# Nanobody recognition of ribosomal protein uL23

A tyrosine sits at the end of a helix in bacterial uL23, flanked in sequence by a valine and a glutamate. It is the only tyrosine in the site considered here, a largely helical surface that mixes aliphatic and charged side chains. The target is a protein of the large ribosomal subunit, and the binder is a nanobody (VHH) of 121 residues.

Target sequence: MSKPLHEILERPVITEKSVKLSQAGRYTFRCKTSANKIEIKAAIETVYEVEVANVNTLIMKGKTKQVGRARKGRTSDYKKAIVTLAPDAKATRLKEIFEGA

Starting nanobody: EVQLLESGGGLVQPGGSLRLSCAASGFTVSKYYMSWVRQAPGKGPEWVSGIFPKYELTYYADSVKGRFTISRDNSKNTLYLQMNSLRAEDTAVYYCARPAVGDLSFLSAYRGQGTLVTVSS

Predicted complex (target, then binder):
Amino acid sequence: MSKPLHEILERPVITEKSVKLSQAGRYTFRCKTSANKIEIKAAIETVYEVEVANVNTLIMKGKTKQVGRARKGRTSDYKKAIVTLAPDAKATRLKEIFEGA
Amino acid sequence: EVQLLESGGGLVQPGGSLRLSCAASGFTVSKYYMSWVRQAPGKGPEWVSGIFPKYELTYYADSVKGRFTISRDNSKNTLYLQMNSLRAEDTAVYYCARPAVGDLSFLSAYRGQGTLVTVSS
Repeated sequence: MSKPLHEILERPVITEKSVKLSQAGRYTFRCKTSANKIEIKAAIETVYEVEVANVNTLIMKGKTKQVGRARKGRTSDYKKAIVTLAPDAKATRLKEIFEGA
Repeated sequence: EVQLLESGGGLVQPGGSLRLSCAASGFTVSKYYMSWVRQAPGKGPEWVSGIFPKYELTYYADSVKGRFTISRDNSKNTLYLQMNSLRAEDTAVYYCARPAVGDLSFLSAYRGQGTLVTVSS
């Protein structure tokens, strides 16, 4: 169990849209809102042994932010990251995860 | 073959210091996220600290922040943990660990046999 990676990457986002994006070398992840692009890049490169060219992020609003626990629990919103691999990246593990869905 | 060998543990008084070393072979330490994990008697494993291969990103459990420092020496392929202001609660077997590829949980991480740190009067 590792707190730094758990505090950066939560899980792959597997949807019909994200699977389609993966065919173009773009992979989608759910991240903590506190994670920045540098941390996300380092985590993906480390865990999946790939080279990352770019990371795009956006905050996904959660309705549970209104239940009064969002500032303490920090789980109502999340960060969606779309990670674009470098041109010659060998993405064997990522392809298995996204194409196997 | 991936091998990790922890050393530097021993008996130390409260308030004392130790530096743990982890000599790695079969892979290059600077290319991987590396961590220290400890296991106190009768308890489960506790993550202590981690270091990323790029950007000098280091992280610590709240229980050791300000007292412990993770580092590495790429020329020696060795990971370190400097432990200062040691307390009885730090008594544990300390392991260095490297994750398995593609595993966010780190439950299948490679680790060595560990080095015992005992903090007692």

All structures and outcomes here are computed predictions, and none has been measured. Residues are numbered sequentially along each chain, not by an antibody scheme. Each round makes one mutation in the baseline, the best design so far, and is judged against it.

## Round 1: V101P

Proline replaces Val101 in the binder's CDR3 loop, and the calculation disfavors it. Neither the starting design nor the variant can be placed reliably on the target, so no contacts are available to explain the difference. Valine stays.

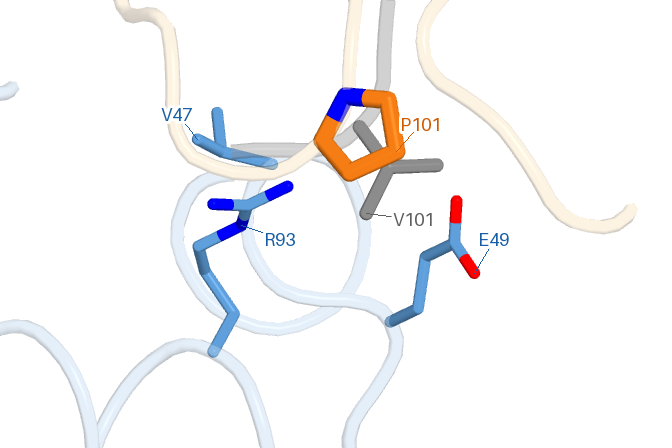
V101P near target Val47, Glu49 and Arg93, with the old side chain in gray, the new one in orange and target residues in blue. Each close-up shows one of several predicted models, with close polar atoms joined by dashes; the description keeps to bonds found in a majority of the models.

## Round 2: V101D

Aspartate at the same position is inferior by the score. The binding geometry remains uncertain, and it is only a tentative inference that a negative charge suits this spot less than a hydrocarbon side chain does. The starting design remains the baseline.

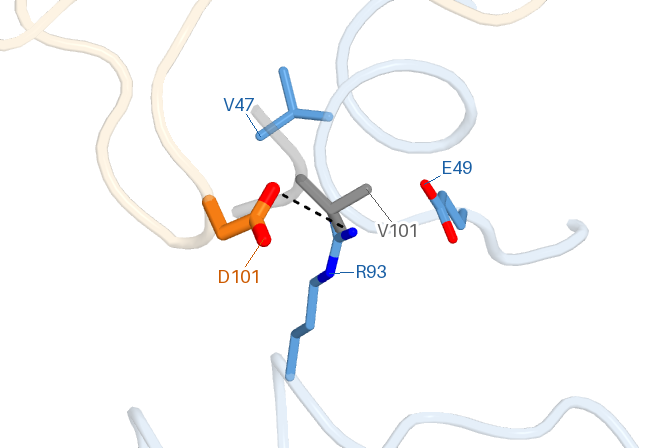
V101D beside target Val47, Glu49 and Arg93.

## Round 3: L104T

Changing Leu104 of CDR3 to threonine gives a higher predicted affinity. The nanobody now takes up a well-defined position, with Thr104 resting against target Leu5, His6 and Leu9. A compact residue may fit this N-terminal patch more easily than the longer leucine. L104T is carried forward.

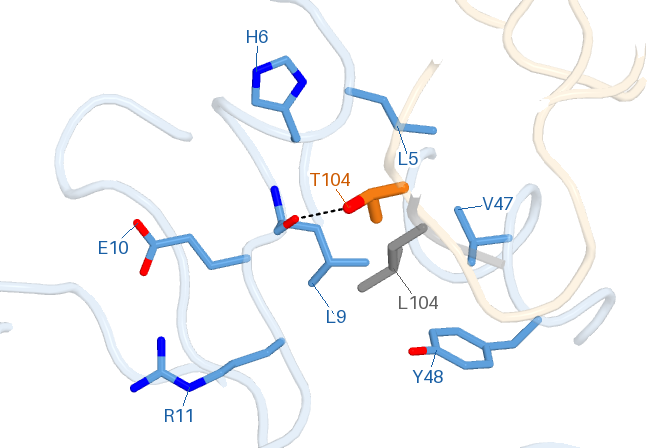
L104T among target residues including Leu5, His6, Leu9 and Val47.

## Round 4: T104V

Valine in place of the new Thr104 is strongly disfavored by the calculation. Threonine lies against target Leu5, His6 and Leu9, whereas the valine variant has no dependable placement. The two are nearly the same size, so compactness alone is not enough; perhaps a second methyl on the branched carbon suits the loop or its surroundings poorly. Thr104 is kept.

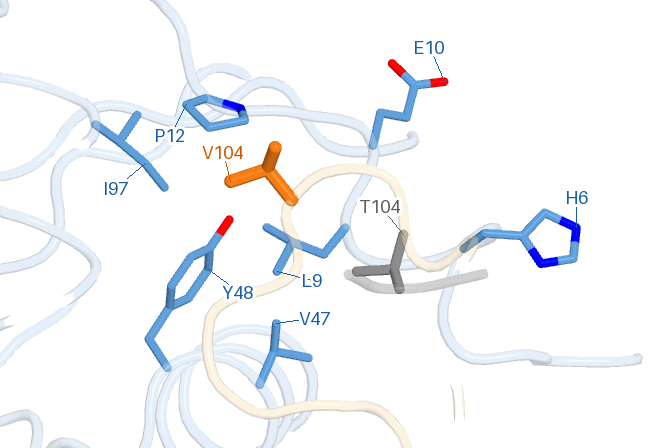
T104V laid onto the earlier design's pose, near target His6, Leu9, Val47 and Tyr48.

## Round 5: V101P

Proline is tried at position 101 again, now alongside Thr104, and predicted affinity is much lower. In the baseline, Val101 contacts target Glu49 and Arg93; with proline, the complex is no longer well defined. Proline restricts the backbone and removes an amide hydrogen, either of which could distort this part of CDR3. The baseline stands.

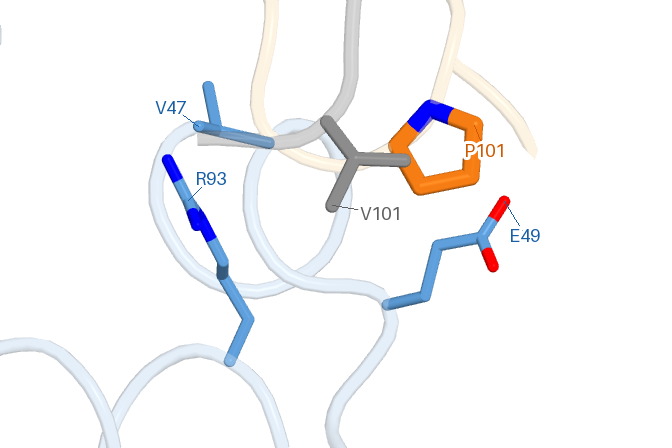
V101P shown with target Val47, Glu49 and Arg93.

## Round 6: T58I

Isoleucine replaces Thr58 in CDR2, and the variant is far superior by the score. Neither side chain makes a lasting contact with uL23, but the binder's nearby Tyr55 gains packing against target Lys41. The benefit is probably indirect, with isoleucine helping to position CDR2. T58I joins the baseline.

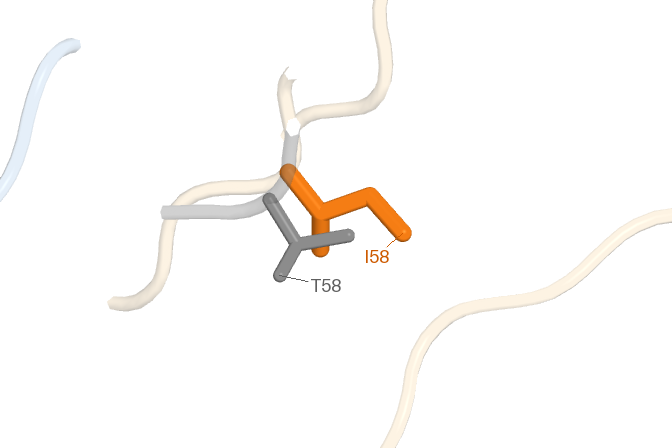
T58I, with no target residue close enough to be drawn.

## Round 7: Y32N

With asparagine substituted for Tyr32 in CDR1, predicted affinity falls sharply. The tyrosine both packs against target Glu49 and hydrogen-bonds to it, while the variant cannot be positioned with confidence. Asparagine can form hydrogen bonds too, but presumably lacks the reach and surface of the ring. Tyr32 is retained.

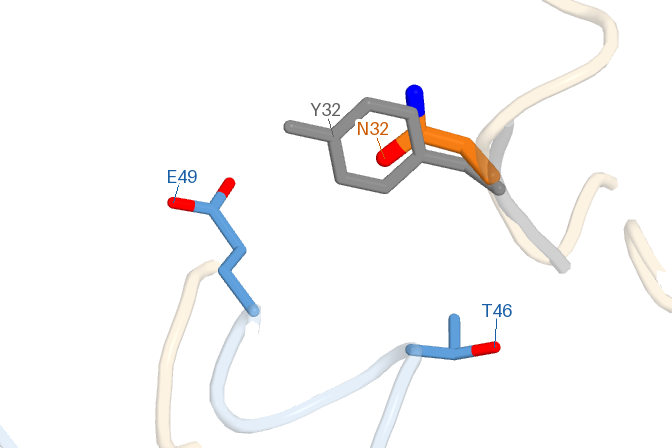
Y32N next to target Thr46 and Glu49.

## Round 8: Y32L

Leucine at position 32 is also far inferior by the score. It merely grazes target Thr46 and replaces neither of tyrosine's interactions with Glu49, and the binder's Val101 loses its own contact with that glutamate. Since a polar and an aliphatic substitute both fare badly, the long, flat aromatic side chain seems to matter. The baseline is unchanged.

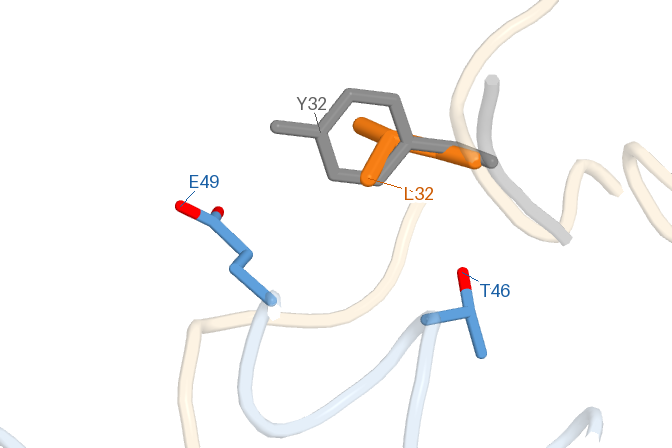
Y32L next to target Thr46 and Glu49.

## Round 9: G102I

Gly102 in CDR3 becomes isoleucine, a mutation the calculation heavily disfavors. The glycine forms a backbone-to-backbone hydrogen bond with target Val47, whereas the variant has no reliable binding geometry. Such a close main-chain approach probably leaves little room for a bulky side chain. Glycine stays.

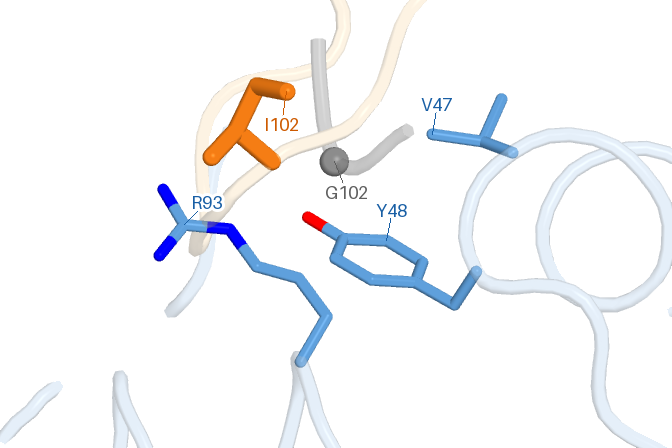
G102I laid onto the earlier design's pose, with target Val47, Tyr48 and Arg93.

## Round 10: E56G

Replacing Glu56 of CDR2 with glycine raises the predicted affinity. Neither residue touches the target consistently, so the contacts do not explain the gain. Glycine may ease the turn next to the binder's Tyr55, or losing a negative charge may help a loop that faces target glutamates. E56G is carried forward.

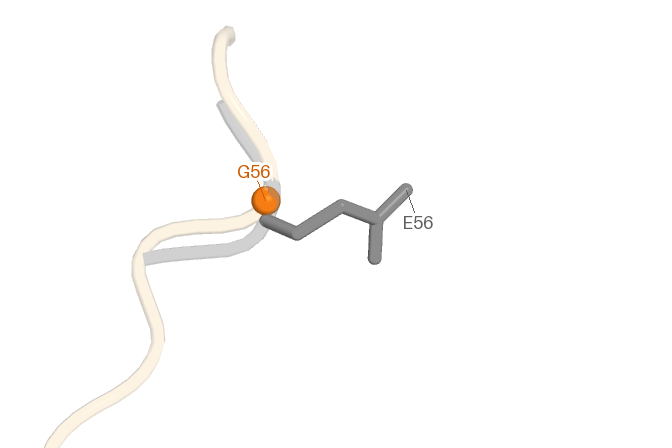
E56G, with no target residue near enough to appear.

## Round 11: Y55W

Tryptophan takes the place of Tyr55 in CDR2 and proves markedly inferior by the score. Tyrosine lies along a target helix, against Ile38, Lys41 and Ala42, and hydrogen-bonds to Glu45. With tryptophan, the placement of the nanobody becomes uncertain. The broader indole probably cannot reproduce this pairing of ring fit and hydroxyl position. Tyr55 remains.

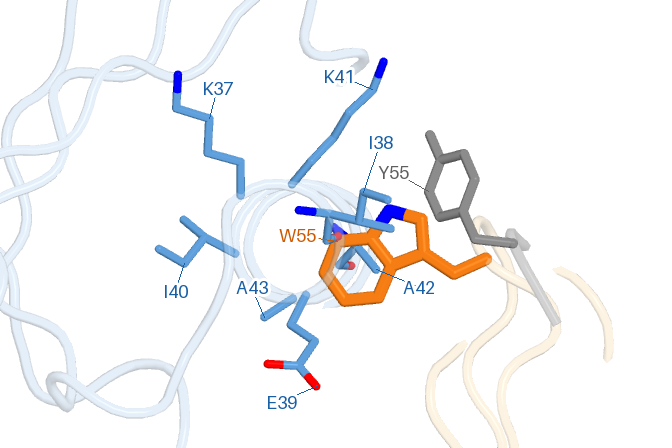
Y55W laid onto the earlier design's pose, along target residues Lys37 to Ala43.

## Round 12: A100R

Arginine at position 100 of CDR3, in place of alanine, is favored by the calculation. Both residues only brush target Val47, and the arginine makes no salt bridge to uL23. Further along the loop, however, the binder's Phe106 gains contact with target His6, which suggests an adjustment in how CDR3 sits. A100R enters the baseline.

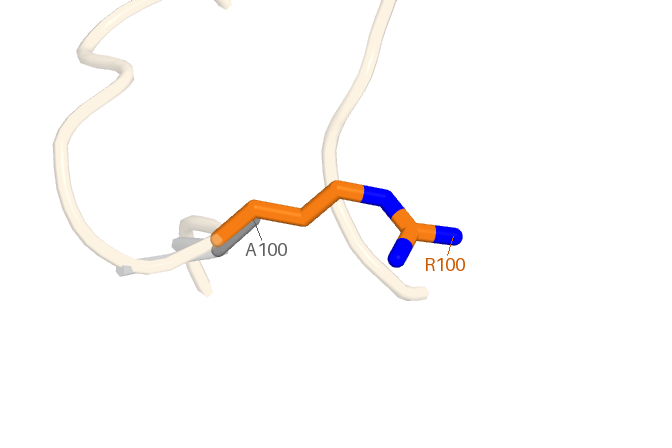
A100R, with no target residue within drawing distance.

## Round 13: V101F

When phenylalanine replaces Val101, predicted affinity is higher. The ring keeps valine's contacts with target Glu49 and Arg93 and extends to Tyr48 and Ile97. The binder's Tyr32 loses its hydrogen bond to Glu49, but the added nonpolar packing apparently outweighs that cost. A preference for hydrophobic surface here would also fit the earlier result with aspartate. V101F is kept.

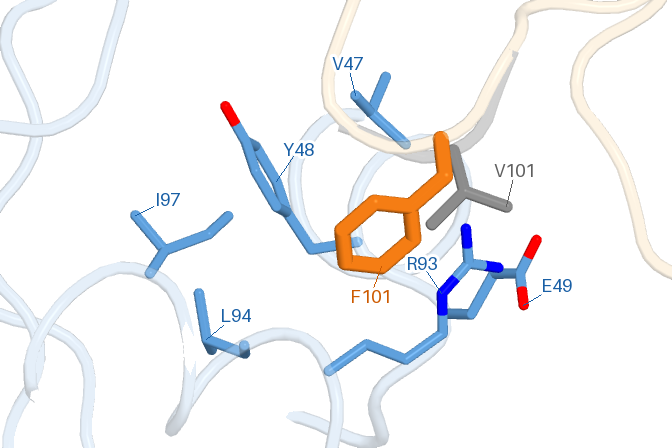
V101F among target residues including Tyr48, Glu49, Arg93 and Ile97.

## Round 14: G102L

Leucine in place of Gly102 is strongly disfavored by the calculation. It reaches target Leu9, but the backbone hydrogen bond to Val47 disappears. The binder's Tyr33 also loses its backbone hydrogen bond to target Thr46, and Phe101 parts from target Tyr48 and Ile97. As with isoleucine, bulk at this position seems to prevent the loop from seating closely. Gly102 is retained.

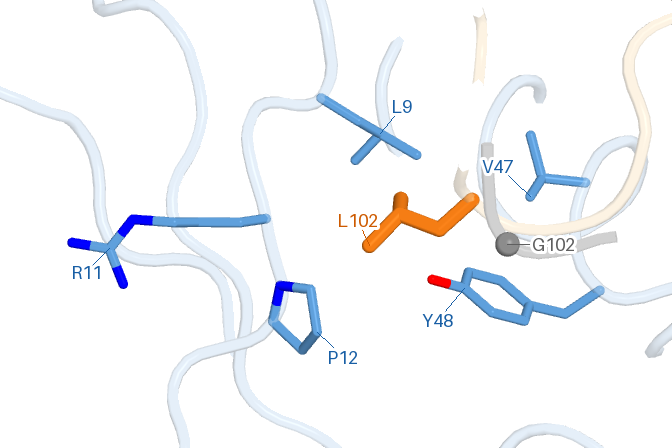
G102L with target Leu9, Arg11, Pro12, Val47 and Tyr48.

## Round 15: R98N

Arg98, at the base of CDR3, is changed to asparagine, and predicted affinity is far lower. The arginine has only a glancing contact with target Glu49, and asparagine has no persistent one. Losses appear elsewhere: binder Trp47, Pro99 and Phe101 no longer pack against target Lys3, Leu5 and Tyr48, respectively. Arg98 thus appears to support the shape of the binding surface, and it stays.

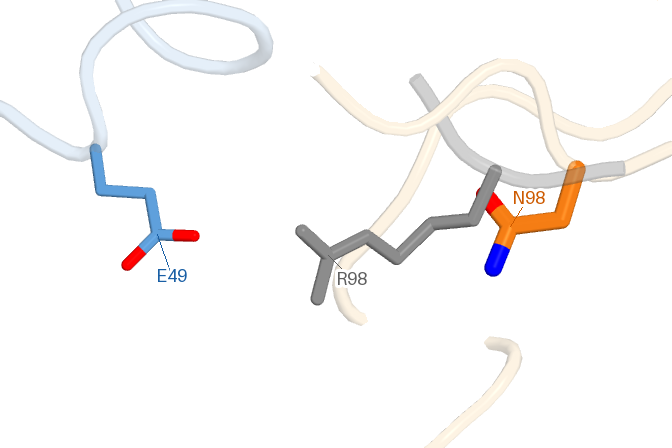
R98N near target Glu49.

## Round 16: T104P

Proline replaces Thr104, and the two designs are about level by the score. In the current baseline, threonine contacts target Leu5, His6, Leu9 and Val47 and hydrogen-bonds to the Leu9 backbone. Proline loses both interactions with Leu9 and keeps the rest. The hydroxyl is therefore not indispensable; proline's rigidity may compensate in a way that valine and leucine cannot. With no clear gain, the baseline keeps Thr104.

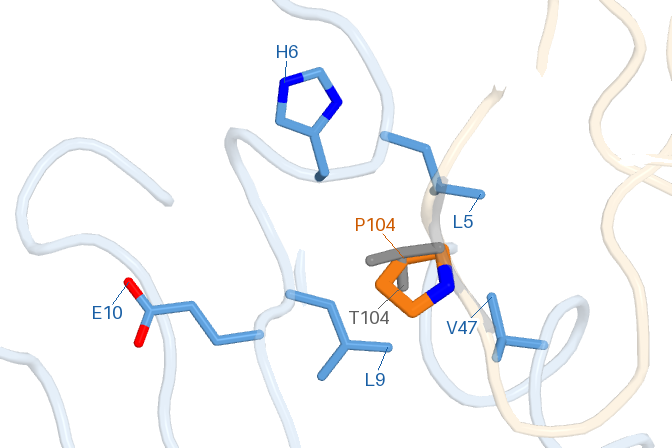
T104P with target Leu5, His6, Leu9, Glu10 and Val47.

## The resulting design

The best design of the series is E56G+T58I+A100R+V101F+L104T. It is far superior to the start by the score, and its interface is predicted with confidence.

Final sequence: EVQLLESGGGLVQPGGSLRLSCAASGFTVSKYYMSWVRQAPGKGPEWVSGIFPKYGLIYYADSVKGRFTISRDNSKNTLYLQMNSLRAEDTAVYYCARPRFGDTSFLSAYRGQGTLVTVSS

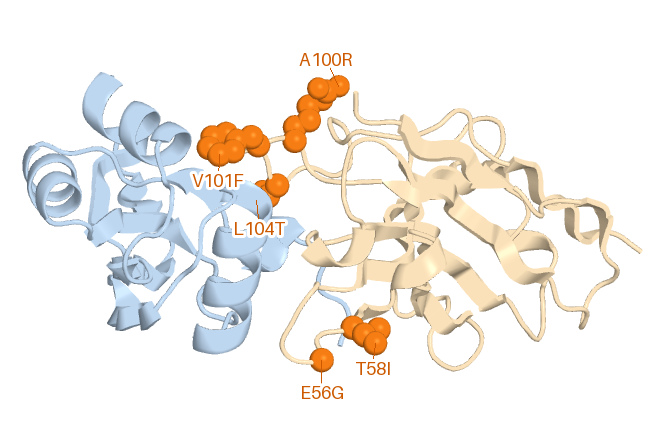
The whole final complex, with the target in pale blue, the binder in pale orange and the side chains that differ from the start as orange spheres.

## What uL23 wants from a binder

The predictions favor a CDR3 that lies close against the target. An aromatic ring at binder position 101 spans target Tyr48, Glu49, Arg93 and Ile97. Glycine at 102 allows a backbone hydrogen bond with target Val47. Threonine at 104, or proline about equally, fits against target Leu5, His6 and Val47, while Phe106 adds packing on His6.

Along the target helix from Ile38 to Tyr48, and at Glu49 just beyond it, the modelled interface combines aromatic packing with polar bonds. Tyrosine is preferred to the substitutes tried at binder positions 32 and 55. Other contacts are present but untested by mutation: binder Tyr33 and Phe52 both meet target Leu5, Lys54 forms a salt bridge with target Glu45, Tyr59 hydrogen-bonds to target Glu39, and framework Trp47 covers target Ser2 to Pro4.

Residues with little direct contact matter as well, and the calculation favors Gly56, Ile58, Arg98 and Arg100 in the binder, probably for their effects on loop shape. It disfavors bulky aliphatic residues at 102, proline or aspartate at 101, leucine or valine at 104, tryptophan at 55, asparagine at 98 and loss of the ring at 32.